Researcher: The target is SH3 domain-binding glutamic acid-rich-like protein, from Sauria: MVIRVYIASSSGSTAIKKQQQDVLGFLEANKIEFEEKDIAANEENRKWMRENVPEESRPTSGNPLPPRIFNDSRYLGDYEAFFEARENNAVYAFLGLTAPPGSKEAEALAKQQA

The starting binder is a nanobody, numbered sequentially along its chain: QVQLQESGGGLVQAGGSLRLSCAASGHTNSIQVMGWFRQAPGKEREFVGAIIWLLGITSYADSVKDRFTISRDNAKNTVYLEMNNLKPEDTAVYYCAAARRVRPLDPDADKYDYWGQGTQVTVSS

This is the structural model for those sequences.
């Protein structure tokens, strides 16, 4: 199981750069292991991302834009999905990971299981 | 595009057991949560339980705790609802639902993106 984040290292969009930084920074700050997949300098990464984002998660025209988050080959979502999960204290569940013991996320989930 | 197909409903005597299945097809990689809801005649739709697909973590409504169990088969993209010690008040149409977004197992039906057609469960006294 490997968290993979597709990003564009040389994106011309300030919004995309900030979104990518927000995702990567969160993972690093929480010591969550992940692989960064740059689509700007690597055609295979660009092609893979474009082929593996589900149709319902693609723009009406053009190609899907980074960041895009996967657990192995399973699509988890874009920045909006990540942001919503973070706002709801469900980031670990979003990533398919066990929340740290004693965290607010772990406590909330335990109450719902009880 | 996800399609959900429920099966396994029917008539059962009080105290009996029944297992419902919900098979998902289409773009199933987008599914994060599978849930079960039910609606009895003249009542609002009620949350029964849910499972986080990747983690297998479940939550249940208080009315069905300790009697109902949700499980999943990843290879078949199928979720099950095992209902034990059934009571007449469990009589309802049972709906399978799926969500593309994960939250701490949210009972709110408005958070589910895809719905099955429902299967009738009738518990006789």

How does it sit?

Modeller: Every structure and binding change here is computed, not measured. CDR1 and CDR2 meet the target's strand residue R74, and CDR2 extends across A93, G96 and L97 to the helix carrying L109 and Q112. CDR3 lies against target A90, A93 and F94, with the binder's R101 and R103 forming salt bridges to E84.

Researcher: The first trial is L105S in CDR3, where the leucine's backbone hydrogen-bonds to target Q112. What is the consequence for binding?

Modeller: Reduced predicted binding, with no reliable pose. Serine could make the same backbone bond, so the leucine side chain probably helps seat the loop.

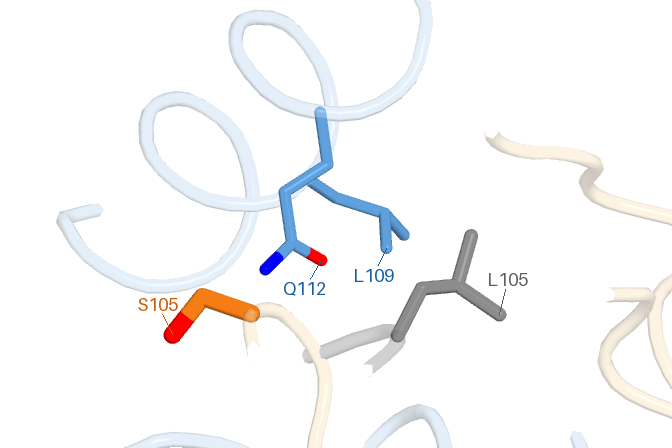
L105S overlaid on the earlier pose near target L109 and Q112, with the old side chain gray, the new one orange and target residues blue. Each close-up shows one of several predicted models, with close polar atoms joined by dashes; the text follows the consensus of the predictions, so the two can differ.

Researcher: T58 in CDR2 only grazes target Q112 and Q113. Would you expect T58D to help?

Modeller: No, predicted engagement seems unaffected. Aspartate just brushes Q113, and binder L105 loses its bond to Q112. We keep threonine.

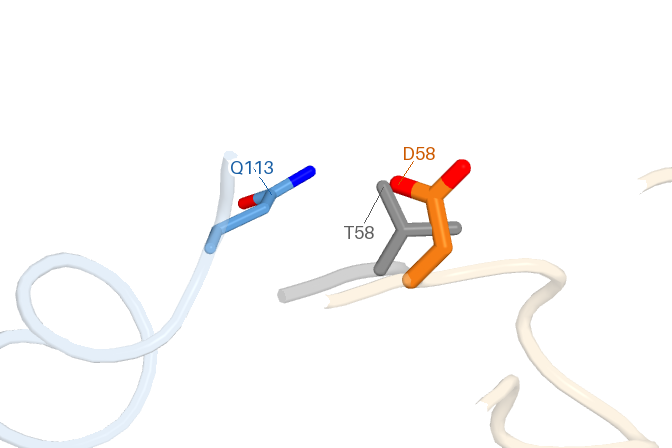
T58D beside target Q113.

Researcher: S30 in CDR1 has no lasting target contact. Would I regret ordering S30I?

Modeller: Not really; predicted binding is about the same. Isoleucine rests on target P54, but this contact appears to add little, so serine stays.

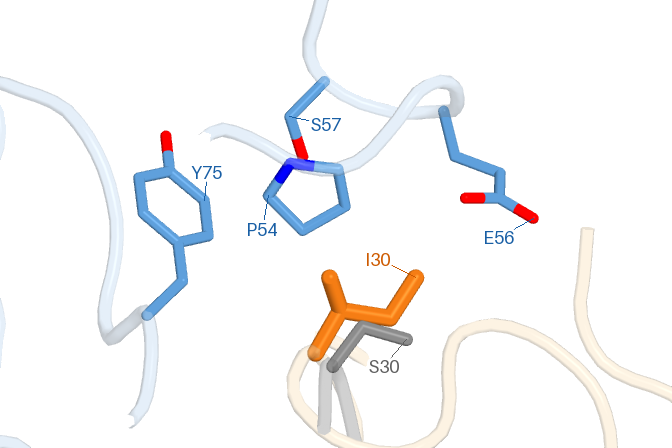
S30I with target P54, E56, S57 and Y75.

Researcher: P104 in CDR3 sits against target A90. Does P104L bind more tightly than the incumbent?

Modeller: Yes, far more tightly in the prediction, and it becomes the incumbent. Leucine keeps A90 and reaches target E105, A108 and L109, probably filling a largely nonpolar space between helices that proline cannot span. Elsewhere, binder N29 gains contact with P54 and I52 with A93, while I31 and W53 let go of R74.

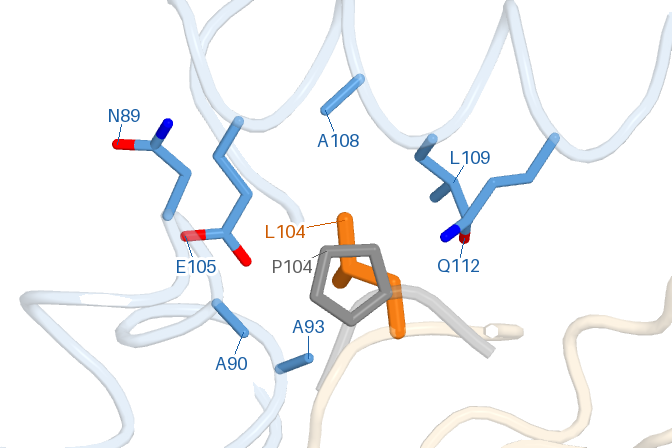
P104L among target A90, E105, A108 and L109.

Researcher: Evaluate L104K, which replaces the leucine touching those four target residues.

Modeller: Predicted affinity falls sharply, and no convincing pose emerges. Although target E105 is nearby, burying a charge among alanines and leucine is probably too costly.

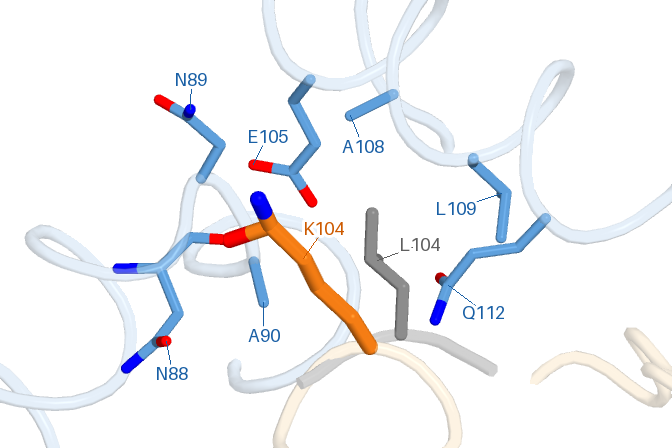
L104K near target A90, E105, A108 and L109.

Researcher: D106 in CDR3 makes only glancing contact with target Q112. What does D106G do?

Modeller: It greatly reduces predicted binding. Glycine has no stable target contact, and CDR1 trades contacts with target P54 and E56 for backbone bonds to R74. The lost touch on Q112 hardly explains this; perhaps glycine leaves CDR3 too flexible.

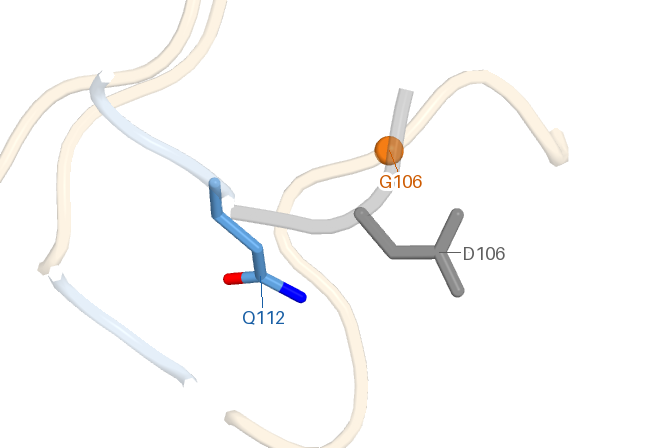
D106G beside target Q112.

Researcher: I57 in CDR2 leans on target L109. Should I57V help engagement?

Modeller: It is predicted to make little difference. The smaller valine still reaches L109 and also touches Q113. The incumbent stands.

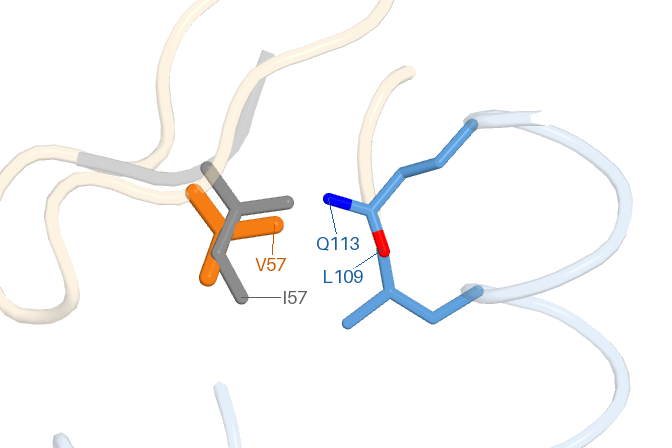
I57V with target L109 and Q113.

Researcher: H27 in CDR1 rests against target E56. Is H27K an order I'd regret?

Modeller: Not especially; modelled binding holds level. Lysine touches both E55 and E56, but an exposed charge pairing may gain little in water. Histidine stays.

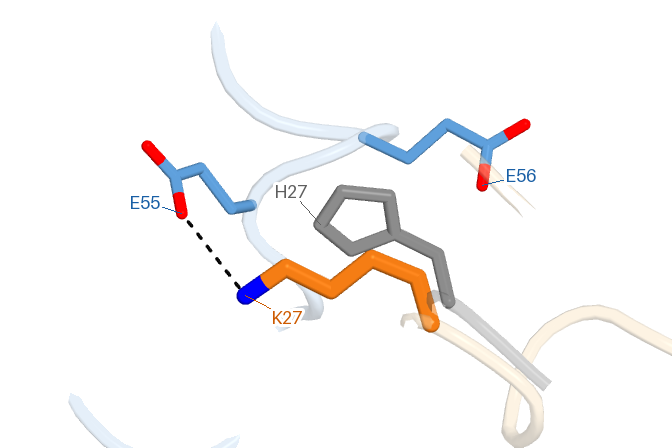
H27K beside target E55 and E56.

Researcher: Back at the isoleucine on target L109, does I57T bind more tightly than the incumbent?

Modeller: No, about as tightly in the model. Threonine keeps that contact despite its hydroxyl, and we retain isoleucine.

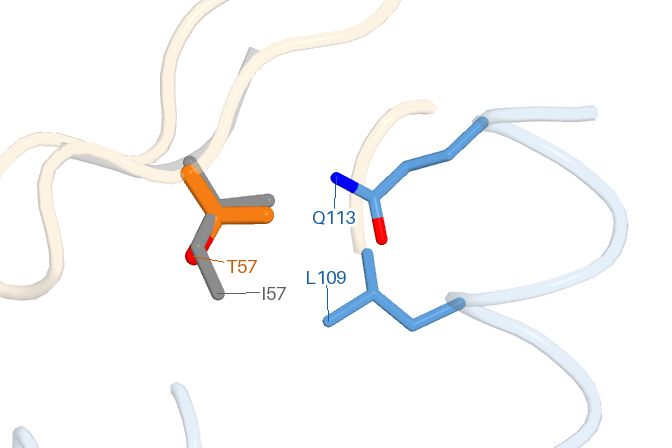
I57T with target L109 and Q113.

Researcher: L54 in CDR2 lies against target R74 and G96. How does L54E affect affinity?

Modeller: Predicted affinity drops steeply. Glutamate keeps both contacts and even forms a salt bridge with R74, while binder H27, N29 and I52 lose contacts. Stripping water from a carboxylate at this spot probably costs more than the bridge repays.

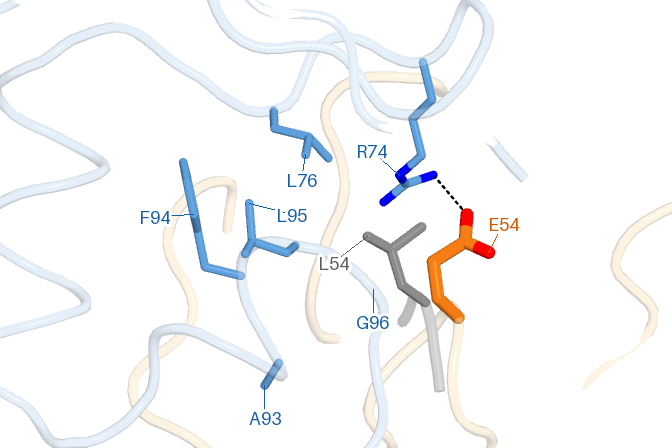
L54E with target R74, L76, F94 and G96.

Researcher: Summarise I57S, again replacing the isoleucine that meets target L109.

Modeller: Essentially unaltered predicted binding, so it is not carried forward. Even serine touches L109. With valine and threonine also tolerated, bulk seems unimportant here.

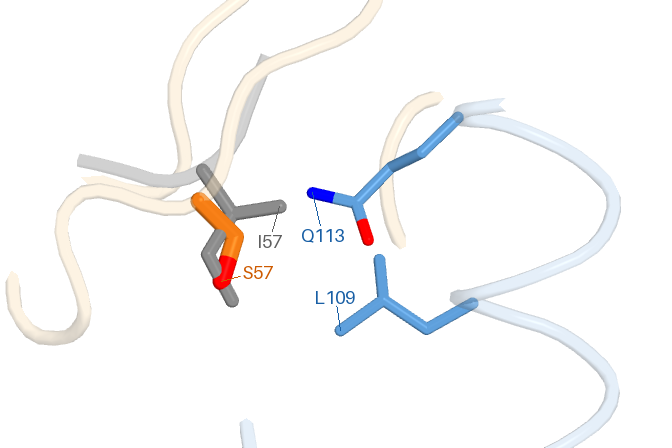
I57S with target L109 and Q113.

Researcher: L104 nestles among target A90, E105, A108 and L109. Would L104R help?

Modeller: No, it should hinder engagement severely, and the model finds no dependable pose. Like lysine, arginine is probably too long and too charged for this space.

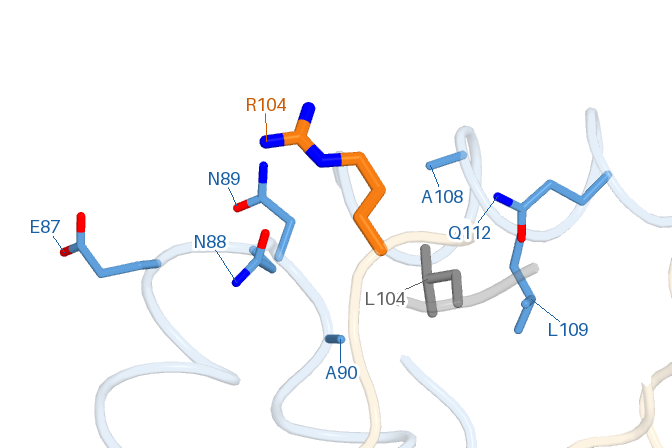
L104R near target E87, A90, A108 and L109.

Researcher: V102 in CDR3 contacts target A90 and F94. Would I regret V102N?

Modeller: No, it improves predicted binding and becomes the incumbent. Asparagine keeps both contacts, adds target A93 and makes a backbone hydrogen bond to N88, though binder S59 loses its bond to Q112. The gain may come from a better-seated loop more than from the amide itself.

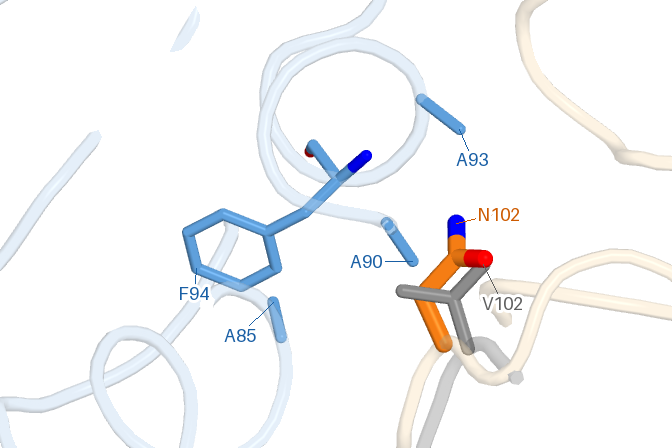
V102N with target A85, A90, A93 and F94.

Researcher: Its neighbour R103 forms a salt bridge with target E84 and touches N88. Does R103N bind more tightly than the incumbent?

Modeller: No, far less tightly in the prediction. Asparagine holds no steady contact, and binder R101 and L105 also lose interactions. It presumably lacks the reach and charge to anchor the loop at E84.

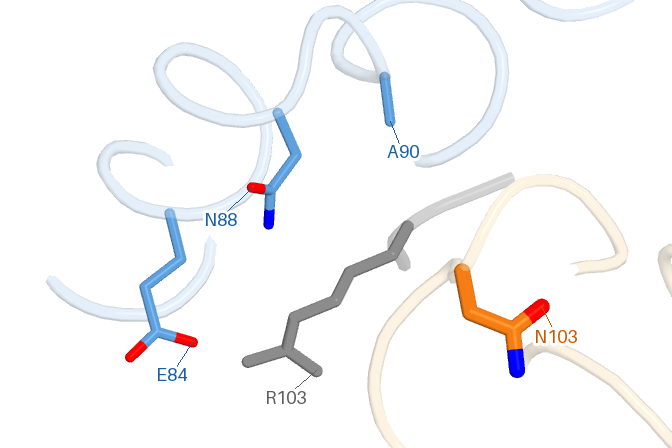
R103N with target E84, N88 and A90.

Researcher: Evaluate L104I, at the leucine that bridges target A90 and the helix bearing E105, A108 and L109.

Modeller: Predicted affinity decreases greatly, with no trustworthy pose. Isoleucine is just as large and nonpolar, so shape seems to matter too. Branching nearer the backbone may spoil the fit or the loop's conformation.

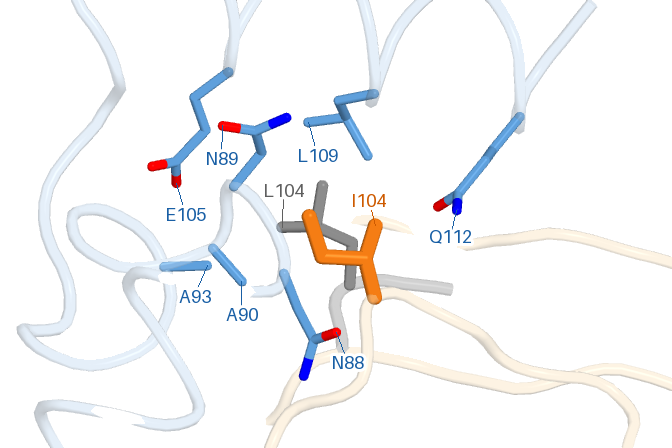
L104I near target A90, A93, E105 and L109.

Researcher: I52 in CDR2 touches target A93. What is the consequence of I52M?

Modeller: Enhanced predicted binding, making it the incumbent. Methionine contacts target L109 instead, while binder L104 and L105 give up that residue. Binder S30 now meets P54, and Q32 hydrogen-bonds to the backbone of Y75. The longer, flexible side chain may let the loops settle better, though the gain cannot be pinned on one contact.

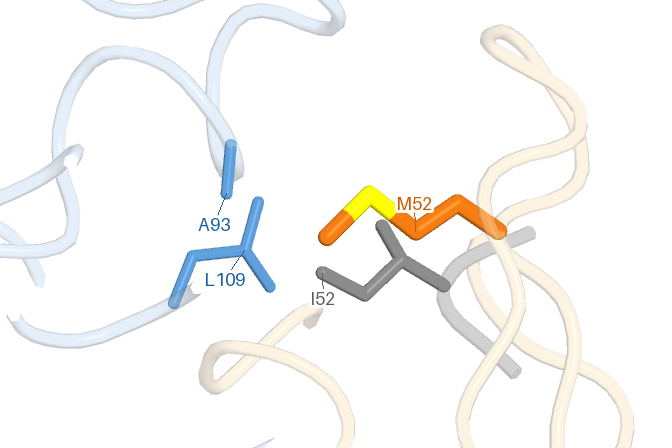
I52M with target A93 and L109.

Researcher: Which design is best overall?

Modeller: The one carrying I52M/V102N/P104L, predicted to bind far better than the start, with a confidently modelled interface: QVQLQESGGGLVQAGGSLRLSCAASGHTNSIQVMGWFRQAPGKEREFVGAIMWLLGITSYADSVKDRFTISRDNAKNTVYLEMNNLKPEDTAVYYCAAARRNRLLDPDADKYDYWGQGTQVTVSS

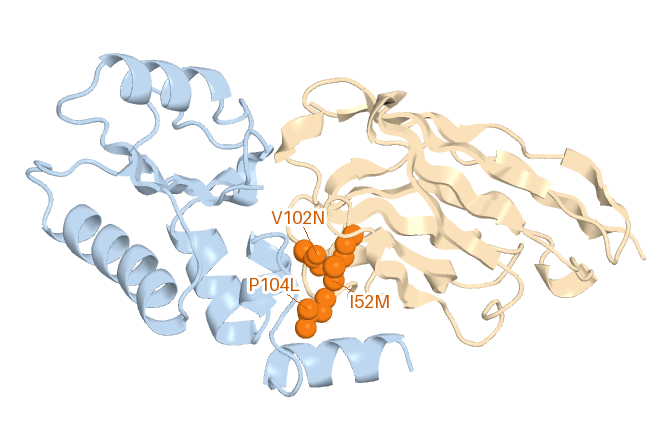
The final complex, with the target pale blue, the binder pale orange and the changed side chains as orange spheres.

Researcher: What does this target want from a binder?

Modeller: The predictions favor a CDR3 held by leucine at 104, against target A90 and E105, and arginine at 103, paired with E84. Leucine at 105 and aspartate at 106 are worth keeping, possibly for loop shape, and asparagine is preferred over valine at 102. In CDR2, they favor methionine at 52 against target L109 and leucine at 54 against R74 and G96.

Binder positions 27, 30, 57 and 58 tolerate the changes tried, without benefit. The predictions argue against positive charge or isoleucine at 104, an acid at 54, a short neutral residue at 103, serine at 105 and glycine at 106.